# Editing an antibody Fv against a DUF2190 family protein

The target, a DUF2190 family protein: MAKNQKYPENKHIALTADKAYKSGQAVAIGAYRGVALIDAEQGDRVTVWLDGSWEIDVTGALTEGQVVYLGSSGLTATANDTPWGVSNQAKATGTGPAEVAPFGMLAPSAGGSGE

The starting heavy chain (HC) and light chain (LC), each numbered sequentially: VH: EVQLVESGGGLVQPGGSLRLSCAASGFPALFYAMNWVRQAPGKGLEWVGEIRFNVKGDTTHYAESVKGRFTISRDDSKNSLYLQMNSLKTEDTAVYYCARLTGEKNKNGRYAKVLDPWGQGTTVTVSS VL: DIVMTQTPLSLSVTPGQPASISCKSSQSLLDDDGLTHLNWVLQKPGQSPQRLIYEVSNRASGVPDRFSGSGSGTDFTLKISRVEAEDVGVYYCMQTLGLITFGQGTKLEIK

Modelled complex:
């Protein structure tokens, strides 16, 4: 058995918050994409879920399986510099709940992004 | 910085085939709708098609003028997209650009769709 | 497909004078979220297209404030308050509501 394992499963992890978060809020910190389990202020440790599906408000129309992005006002169907995860459902235009799943940890790519 | 670089243009006879490449750098192209736009000599811009990632498989859309002859594909390991052009016609002669569809924050804090960046273009000439 | 129609197709302007370009769409570009999907793109001689104005009236980074966009629904206008030599090129309106389409372009030249 390896002696250097820190966490056997990386489903949720404590990260240093780069801004304030509320419980249930979508989170993007470095390469991590998830959902805050607790309220946190900037500089605090925030526990972030990296997997599962979550009901979160998304602005804009969605097709099932589409990428969702994290904007300054929450999740949006319109692309920006912060891809966050995917929608498990279609949704009409407007701001409203959708079942979404975070990417968890983004792998480095040949094009490079925010790492 | 974000950048797109097209390649693969050249001279080809009518009925021939050619594959264009677009290499993206500075952003993961997988997460964005990527587009091909062309410009015939002395003419305006014409949208050719798009590719979007979807967990159920990439979705593509094409201009009617190229549908059935052109195919857009993506290789995520190379952060690149491709335009396979078959059954080429003289009217397909153009400079071909790739461009990313992304969102830009407007004055109200809303994200509005823009094409940015554009590549430098690659020239395709279809002539007998 | 949404048809975009520009007028004029060519414009010759004395430096320092204003210029105005019209763009009409075959249907409203306003979506149900309140965004109007009209952009302006500039192609300078020998260069790739570059974004100029997005969502009707928002200037892209680095675009001088002598450029302004206006309009709603199906009718849009790009204005240059005082044309300079560096403004020469072809201006396209572009919509992103549906599958992307462009106007025919307006070539701006200096008299």
């Amino acid at each position: 058995m390896a002696k250097n394992q820190k966490y056997p499963e990386n489903k949720h992890i404590a990260l240093t918050a780069d801004k304030a978060y509320k419980s249930g809020q979508a989170v993007a910190i470095g390469a991590y994409r998830g959902v805050a389990l607790i309220d946190a202020e900037q500089g605090d440790r925030v526990t972030v879920w990296l997997d599962g599906s979550w009901e979160i408000d998304v602005t804009g129309a969605l097709t099932e399986g589409q990428v969702v992005y994290l904007g300054s006002s929450g999740l949006t169907a319109t692309a920006n510099d912060t891809p966050w995860g995917v929608s498990n459902q279609a949704k009409a235009t407007g701001t409203g709940p959708a079942e979404v799943a975070p990417f968890g940890m983004l792998a480095p790519s040949a094009g490079g992004s925010g790492e | 910085e974000v950048q797109l670089v097209e390649s693969g243009g050249g001279l080809v006879q009518p009925g021939g085939s050619l594959r264009l490449s677009c290499a993206a750098s500075g952003f993961p192209a997988l997460f964005y709708a990527m587009n091909w736009v062309r410009q015939a000599p002395g003419k305006g811009l014409e949208w050719v098609g798009e590719i979007r990632f979807n967990v159920k498989g990439d979705t593509t859309h094409y201009a009617e003028s190229v549908k059935g002859r052109f195919t857009i594909s993506r290789d995520d390991s190379k952060n690149s997209l491709y335009l396979q052009m078959n059954s080429l016609k003289t009217e397909d002669t153009a400079v071909y650009y790739c461009a990313r569809l992304t969102g830009e924050k407007n004055k109200n804090g809303r994200y509005a769709k823009v094409l940015d960046p554009w590549g430098q273009g690659t020239t395709v000439t279809v002539s007998s | 497909d949404i048809v975009m129609t520009q007028t004029p197709l060519s414009l010759s302007v004395t430096p320092g004078q204003p210029a105005s370009i019209s763009c009409k769409s075959s249907q409203s570009l306003l979506d149900d979220d309140g965004l109007t999907h009209l952009n302006w793109v500039l192609q300078k001689p020998g260069q790739s297209p570059q974004r100029l104005i997005y969502e009707v009236s928002n200037r892209a980074s680095g675009v001088p404030d002598r450029f302004s966009g206006s309009g709603s629904g199906t009718d849009f206008t790009l204005k240059i308050s005082r044309v300079e030599a560096e403004d020469v090129g072809v201006y396209y309106c572009m919509q992103t509501l549906g599958l992307i389409t462009f106007g025919q372009g307006t070539k701006l030249e200096i008299k």

All structures and binding outcomes here are computer predictions, not measurements.

## Mutant 1: methionine in place of LC Asp32

LC Asp32, in CDR-L1, rests against target Thr93. Benchmarked against the starting design, the methionine mutant ranks lower for predicted binding and is dropped. Methionine keeps that contact, and small gains appear elsewhere, so the contacts do not explain the decline.

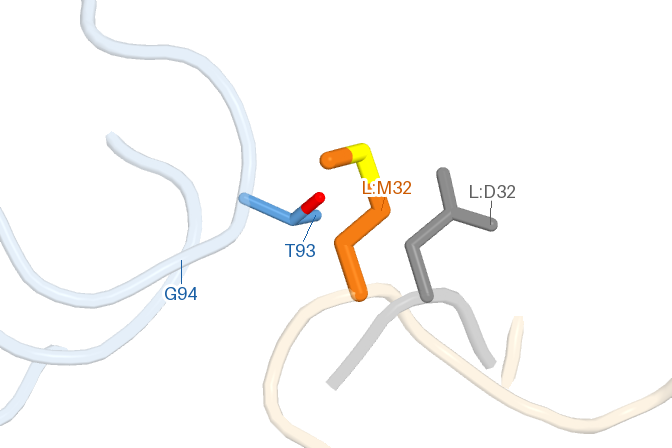
Methionine (orange) in place of LC Asp32 (gray), with target Thr93 and Gly94 (blue). In every panel, a dashed line is a polar contact in that particular model; some don't hold up in repeat predictions, and the text doesn't count them.

## Mutant 2: proline in place of HC Thr102

HC Thr102, in CDR-H3, grazes target Ala79 and Asn80. Grafting in proline greatly loosens the predicted grip, and the edit is discarded. No reliable pose emerges. Proline may distort the backbone beside HC Gly103, which hydrogen-bonds to the target.

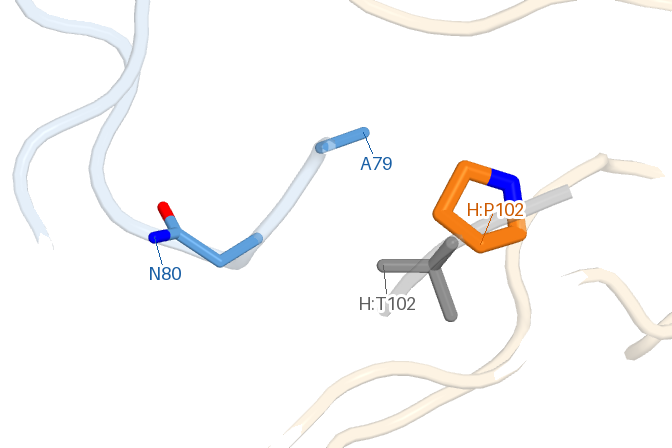
Proline in place of HC Thr102, with target Ala79 and Asn80.

## Mutant 3: phenylalanine in place of HC Gly103, glutamate in place of HC Tyr111

In CDR-H3, Gly103 shares a backbone hydrogen bond with target Ala79, while Tyr111 lies against target Gly71, Thr78 and Asn80. Predicted binding after these edits is sharply reduced, so neither stays. The pose is uncertain. Crowding at the glycine site or loss of the tyrosine ring could be responsible.

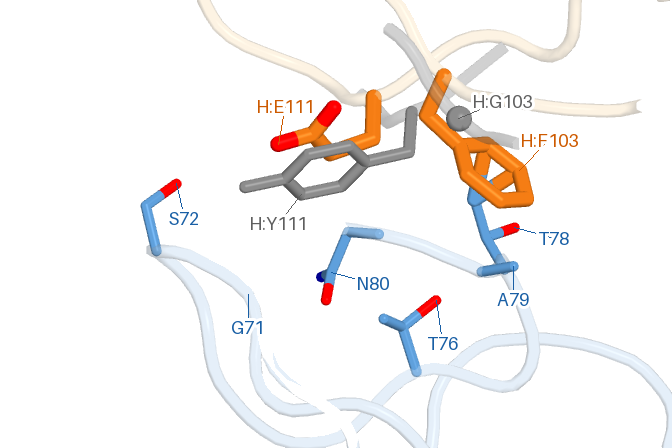
Phenylalanine and glutamate in place of HC Gly103 and Tyr111, with target Gly71, Thr78, Ala79 and Asn80.

## Mutant 4: tyrosine in place of LC Asp32

This edit puts an aromatic ring where aspartate meets target Thr93. The computed effect on binding is unfavorable, and the starting design remains the current lead. Tyrosine, like methionine, preserves the contact, suggesting that aspartate's small size or charge matters.

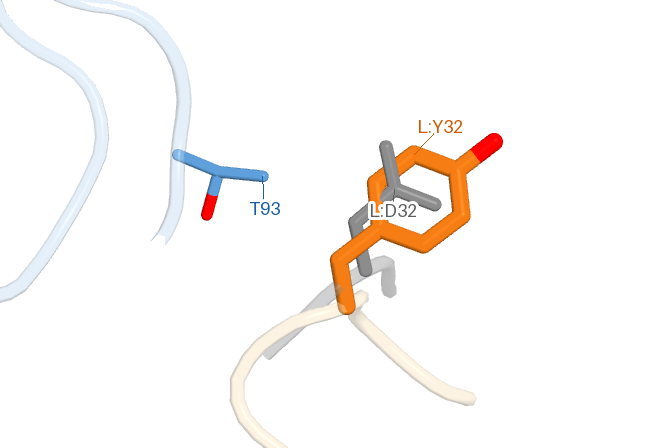
Tyrosine in place of LC Asp32, with target Thr93.

## Mutant 5: glutamate in place of HC Lys105

HC Lys105, in CDR-H3, only brushes target Ser72. Reversing its charge gives a predicted improvement, and this mutant becomes the current lead. Glutamate hydrogen-bonds to that serine, a plausible source of the gain, since carboxylates are good partners for hydroxyl groups.

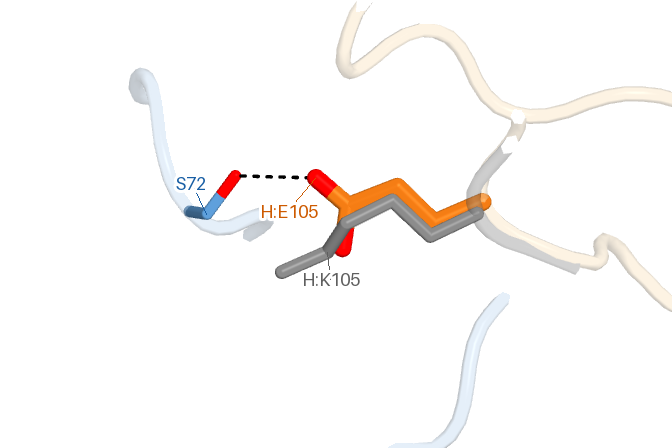
Glutamate in place of HC Lys105, with target Ser72.

## Mutant 6: lysine, tyrosine and arginine in place of HC Gly26, Phe27 and Phe31

In CDR-H1, Gly26 and Phe27 skim the target's C-terminal tail. Phe31 nestles among target Val67, Pro83, Phe103 and Leu106, its backbone hydrogen-bonding to target Tyr69. Against the current lead, the mutant ranks far lower for predicted binding and is set aside. It has no dependable pose. Charged arginine in a hydrophobic patch is a likely cause, though untested alone.

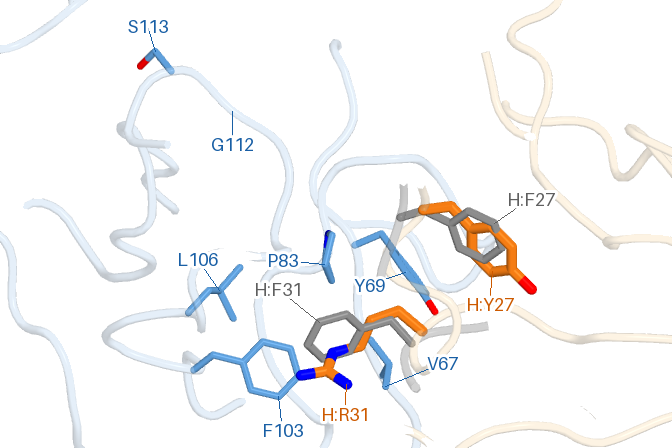
Tyrosine and arginine in place of HC Phe27 and Phe31, with target Val67, Tyr69, Pro83, Phe103 and Leu106.

## Mutant 7: histidine in place of HC Asn54, asparagines in place of HC Val55 and Gly109

In CDR-H2, Asn54 hydrogen-bonds to the backbone of target Glu64, while Val55 bonds backbone to backbone with target Gly65 and touches target Val86. Gly109, in CDR-H3, grazes target Ser72. Grafting in these edits loosens the modelled grip, so none is kept. The hydrogen bonds survive, but HC position 55 loses target Val86, suggesting that a nonpolar side chain suits it better.

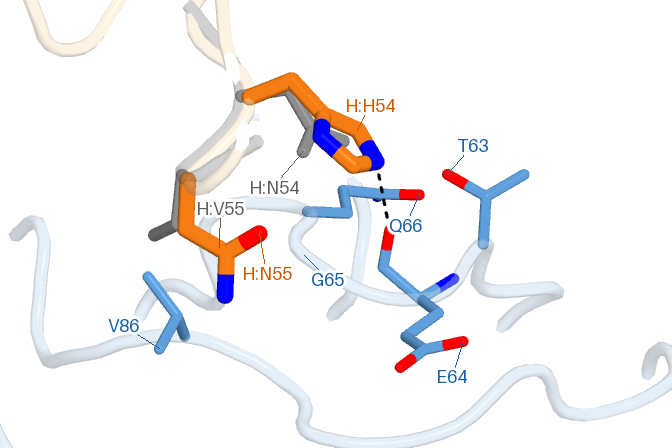
Histidine and asparagine in place of HC Asn54 and Val55, with target Glu64, Gly65 and Val86.

## Mutant 8: proline in place of HC Ala33

HC Ala33, in CDR-H1, makes no lasting target contact. Predicted binding after the edit is improved, and proline joins the current lead. It brushes target Ala79, while neighboring HC Tyr32 gains packing against target Asn80 and a hydrogen bond to target Asp81. LC Asp33 trades target Thr93 for Thr59. Proline may stiffen CDR-H1 in a useful shape.

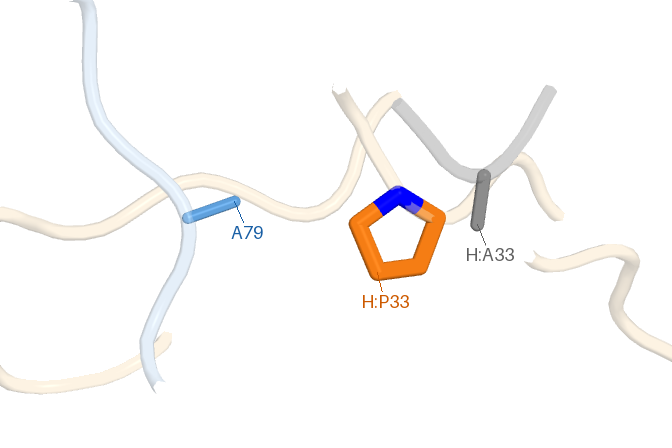
Proline in place of HC Ala33, with target Ala79.

## Mutant 9: proline, glutamine and serine in place of HC Tyr32, HC Gly103 and LC Asp32

HC Tyr32 engages target Ala79, Asn80 and Asp81, HC Gly103 bonds to target Ala79, and LC Asp32 meets target Thr93. The predicted effect on binding is strongly unfavorable, and the edits are dropped. Without a trustworthy pose the cause is uncertain, but losing the aromatic ring or the glycine could disrupt contacts around target Ala79.

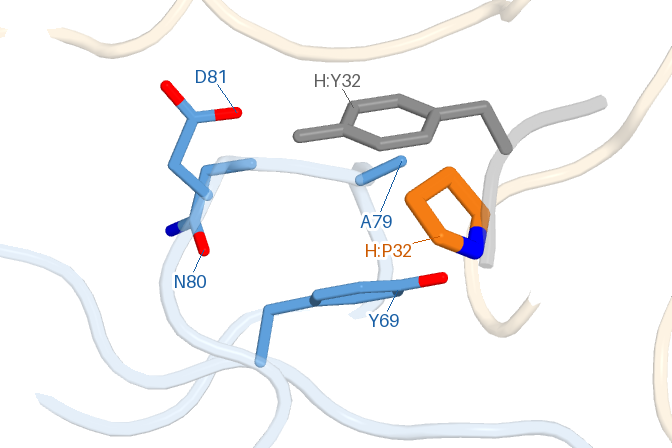
Proline in place of HC Tyr32, with target Tyr69, Ala79, Asn80 and Asp81.

## Mutant 10: glutamine, valine and histidine in place of HC Phe31, HC Pro33 and LC Asp33

HC Phe31 sits against target Pro83 and Phe103, and HC Pro33 skims target Ala79. LC Asp33 touches target Thr59 and hydrogen-bonds to target Gly94 and Thr95. The mutant is a large predicted regression, so the current lead stands. Its pose is unresolved. As in mutant 6, a polar replacement for HC Phe31 may cost hydrophobic packing, although the other edits could contribute.

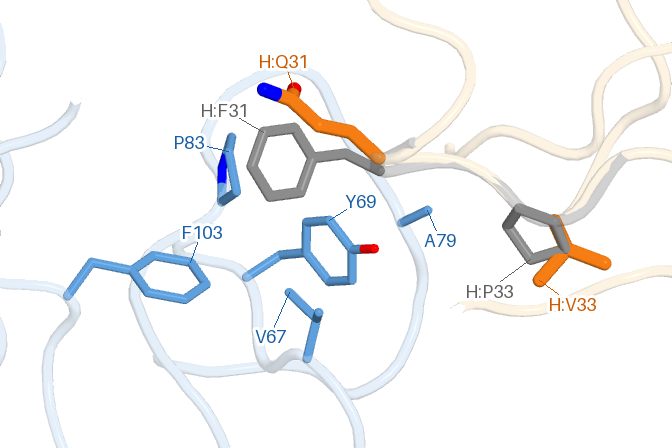
Glutamine and valine in place of HC Phe31 and Pro33, laid onto the earlier design's pose, with target Ala79, Pro83 and Phe103.

## Mutant 11: aspartate, phenylalanine and tryptophan in place of HC Gly26, LC Asp32 and LC Asp33

HC Gly26 now has no stable contact, while the LC aspartates together engage target Thr59 and Thr93 through Thr95. Benchmarked against the current lead, the mutant ranks far lower for computed binding and is discarded.

HC Asp26 grazes the target's tail, and LC Phe32 disengages. LC Trp33 hydrogen-bonds to target Thr93 but loses the bonds to target Gly94 and Thr95, and HC Tyr32 loses its bond to target Asp81. Bulky rings probably fit this polar loop poorly.

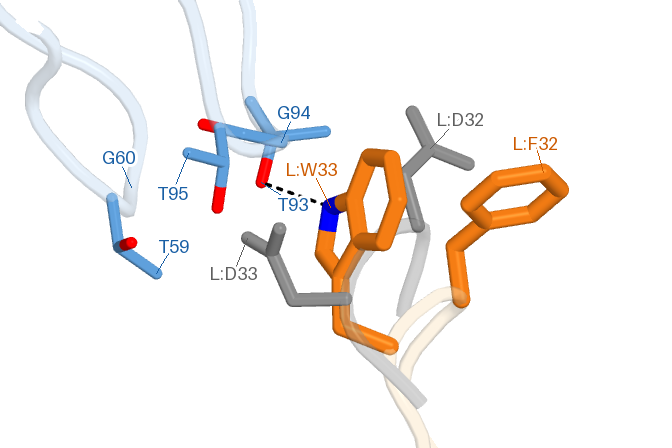
Phenylalanine and tryptophan in place of LC Asp32 and Asp33, with target Thr59, Thr93, Gly94 and Thr95.

## Mutant 12: tryptophan in place of HC Tyr32, lysine in place of HC Leu101

HC Tyr32 lies against target Ala79 and Asn80, hydrogen-bonding to the latter's backbone and to target Asp81. Leu101, in CDR-H3, brushes target Ala79. Grafting both edits onto the current lead improves its predicted grip, and both carry forward.

Tryptophan gives up those hydrogen bonds but spreads across target Ala79 through Asp81, while lysine remains peripheral. HC Arg52 gains contact with target Gln66, and LC Asp33 loses its bond to target Gly94. The broader ring may explain the gain, but neither edit is tested alone.

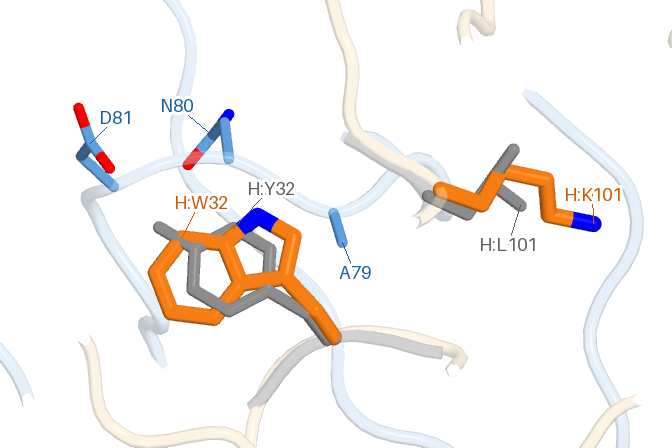
Tryptophan and lysine in place of HC Tyr32 and Leu101, with target Ala79, Asn80 and Asp81.

## Mutant 13: arginine in place of HC Tyr111, proline in place of LC Asp33

HC Tyr111 covers target Gly71, Thr78 and Asn80. LC Asp33 touches target Thr59 and Gly94 and hydrogen-bonds to target Thr95. Predicted binding after these edits is greatly reduced, and neither stays. Arginine loses target Gly71, proline keeps only target Thr59, and HC Asn54 loses a hydrogen bond to target Thr63. Lost packing and lost polar bonds may both contribute.

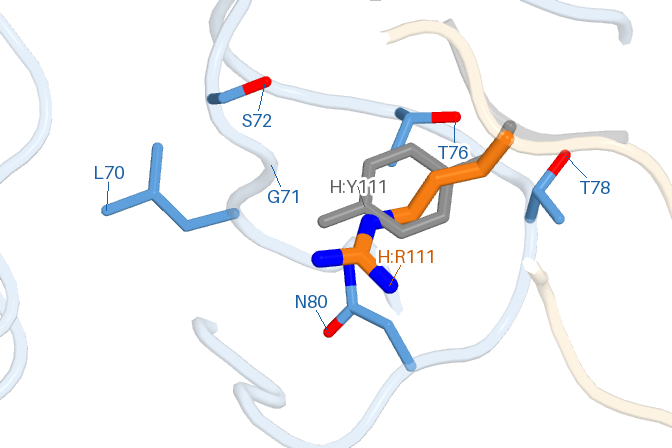
Arginine in place of HC Tyr111, with target Gly71, Thr78 and Asn80.

## Mutant 14: tryptophan, isoleucine and lysine in place of HC Phe31, HC Phe53 and LC Asp32

HC Phe31 contacts target Pro83 and Phe103, Phe53 in CDR-H2 rests on target Val67, and LC Asp32 now hydrogen-bonds to target Thr93. The modelled effect on binding is strongly unfavorable, so the current lead stands. The pose shifts, and none of the new residues holds a steady contact. The hydrophobic site may need a particular shape, though the charge reversal could also matter.

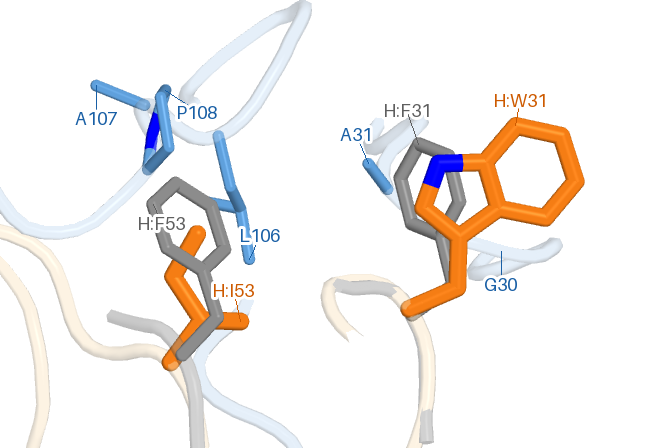
Tryptophan and isoleucine in place of HC Phe31 and Phe53, the old binder laid onto the new pose, with target Gly30, Ala31 and Leu106 through Pro108.

## Mutant 15: aspartate, isoleucine and glutamate in place of HC Pro28, HC Arg110 and LC His37

Pro28, in CDR-H1, grazes target Gly112. Arg110 in CDR-H3 and His37 in CDR-L1 have no persistent target contact. The mutant is a predicted improvement and becomes the current lead. HC Asp28 merely brushes target Ser109 and the others remain disengaged, so the contacts do not explain the gain.

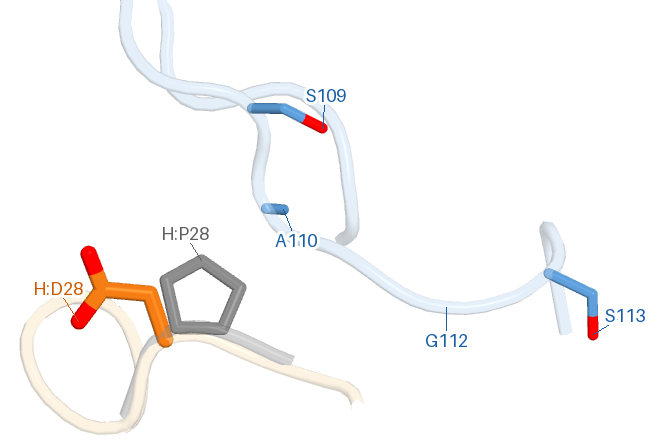
Aspartate in place of HC Pro28, with target Ser109, Ala110, Gly112 and Ser113.

## The resulting design

Mutant 15 is the best overall, with predicted binding far better than the starting design's. It carries HC Asp28, Trp32, Pro33, Lys101, Glu105 and Ile110, plus LC Glu37.

Its sequence: VH: EVQLVESGGGLVQPGGSLRLSCAASGFDALFWPMNWVRQAPGKGLEWVGEIRFNVKGDTTHYAESVKGRFTISRDDSKNSLYLQMNSLKTEDTAVYYCARKTGEENKNGIYAKVLDPWGQGTTVTVSS VL: DIVMTQTPLSLSVTPGQPASISCKSSQSLLDDDGLTELNWVLQKPGQSPQRLIYEVSNRASGVPDRFSGSGSGTDFTLKISRVEAEDVGVYYCMQTLGLITFGQGTKLEIK

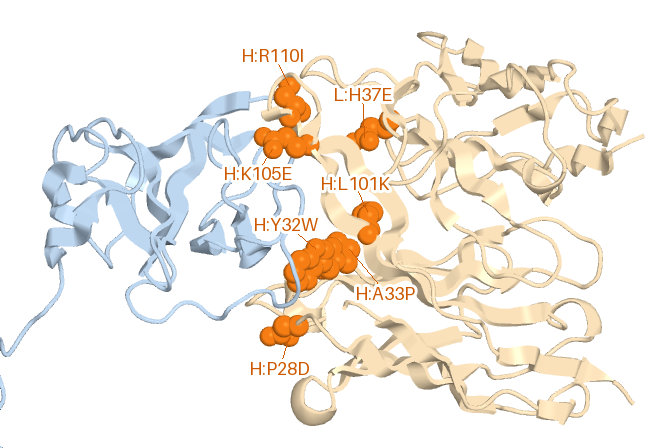
The final complex, with the target pale blue, the binder pale orange and side chains that differ from the start as orange spheres.

## What this target wants from a binder

The predictions favor nonpolar packing by HC Phe31 against target Pro83 and Phe103, HC Phe53 against target Val67, and HC Val55 against target Val86. Around target Thr78 through Asp81, they favor broad rings at HC 32 and 111, proline at HC 33 and glycine at HC 103.

The favored polar partners are HC Glu105 for target Ser72 and short, acidic LC Asp32 and Asp33 for target Thr93 through Thr95. HC Asn54 adds hydrogen bonds, and HC Lys56, never edited, forms a salt bridge with target Glu64.

The predictions disfavor proline at HC 102 and bulky residues at LC 32. Less certainly, because the edits come in groups, they also argue against replacing HC Phe31, Gly103 or Tyr111, or LC Asp33.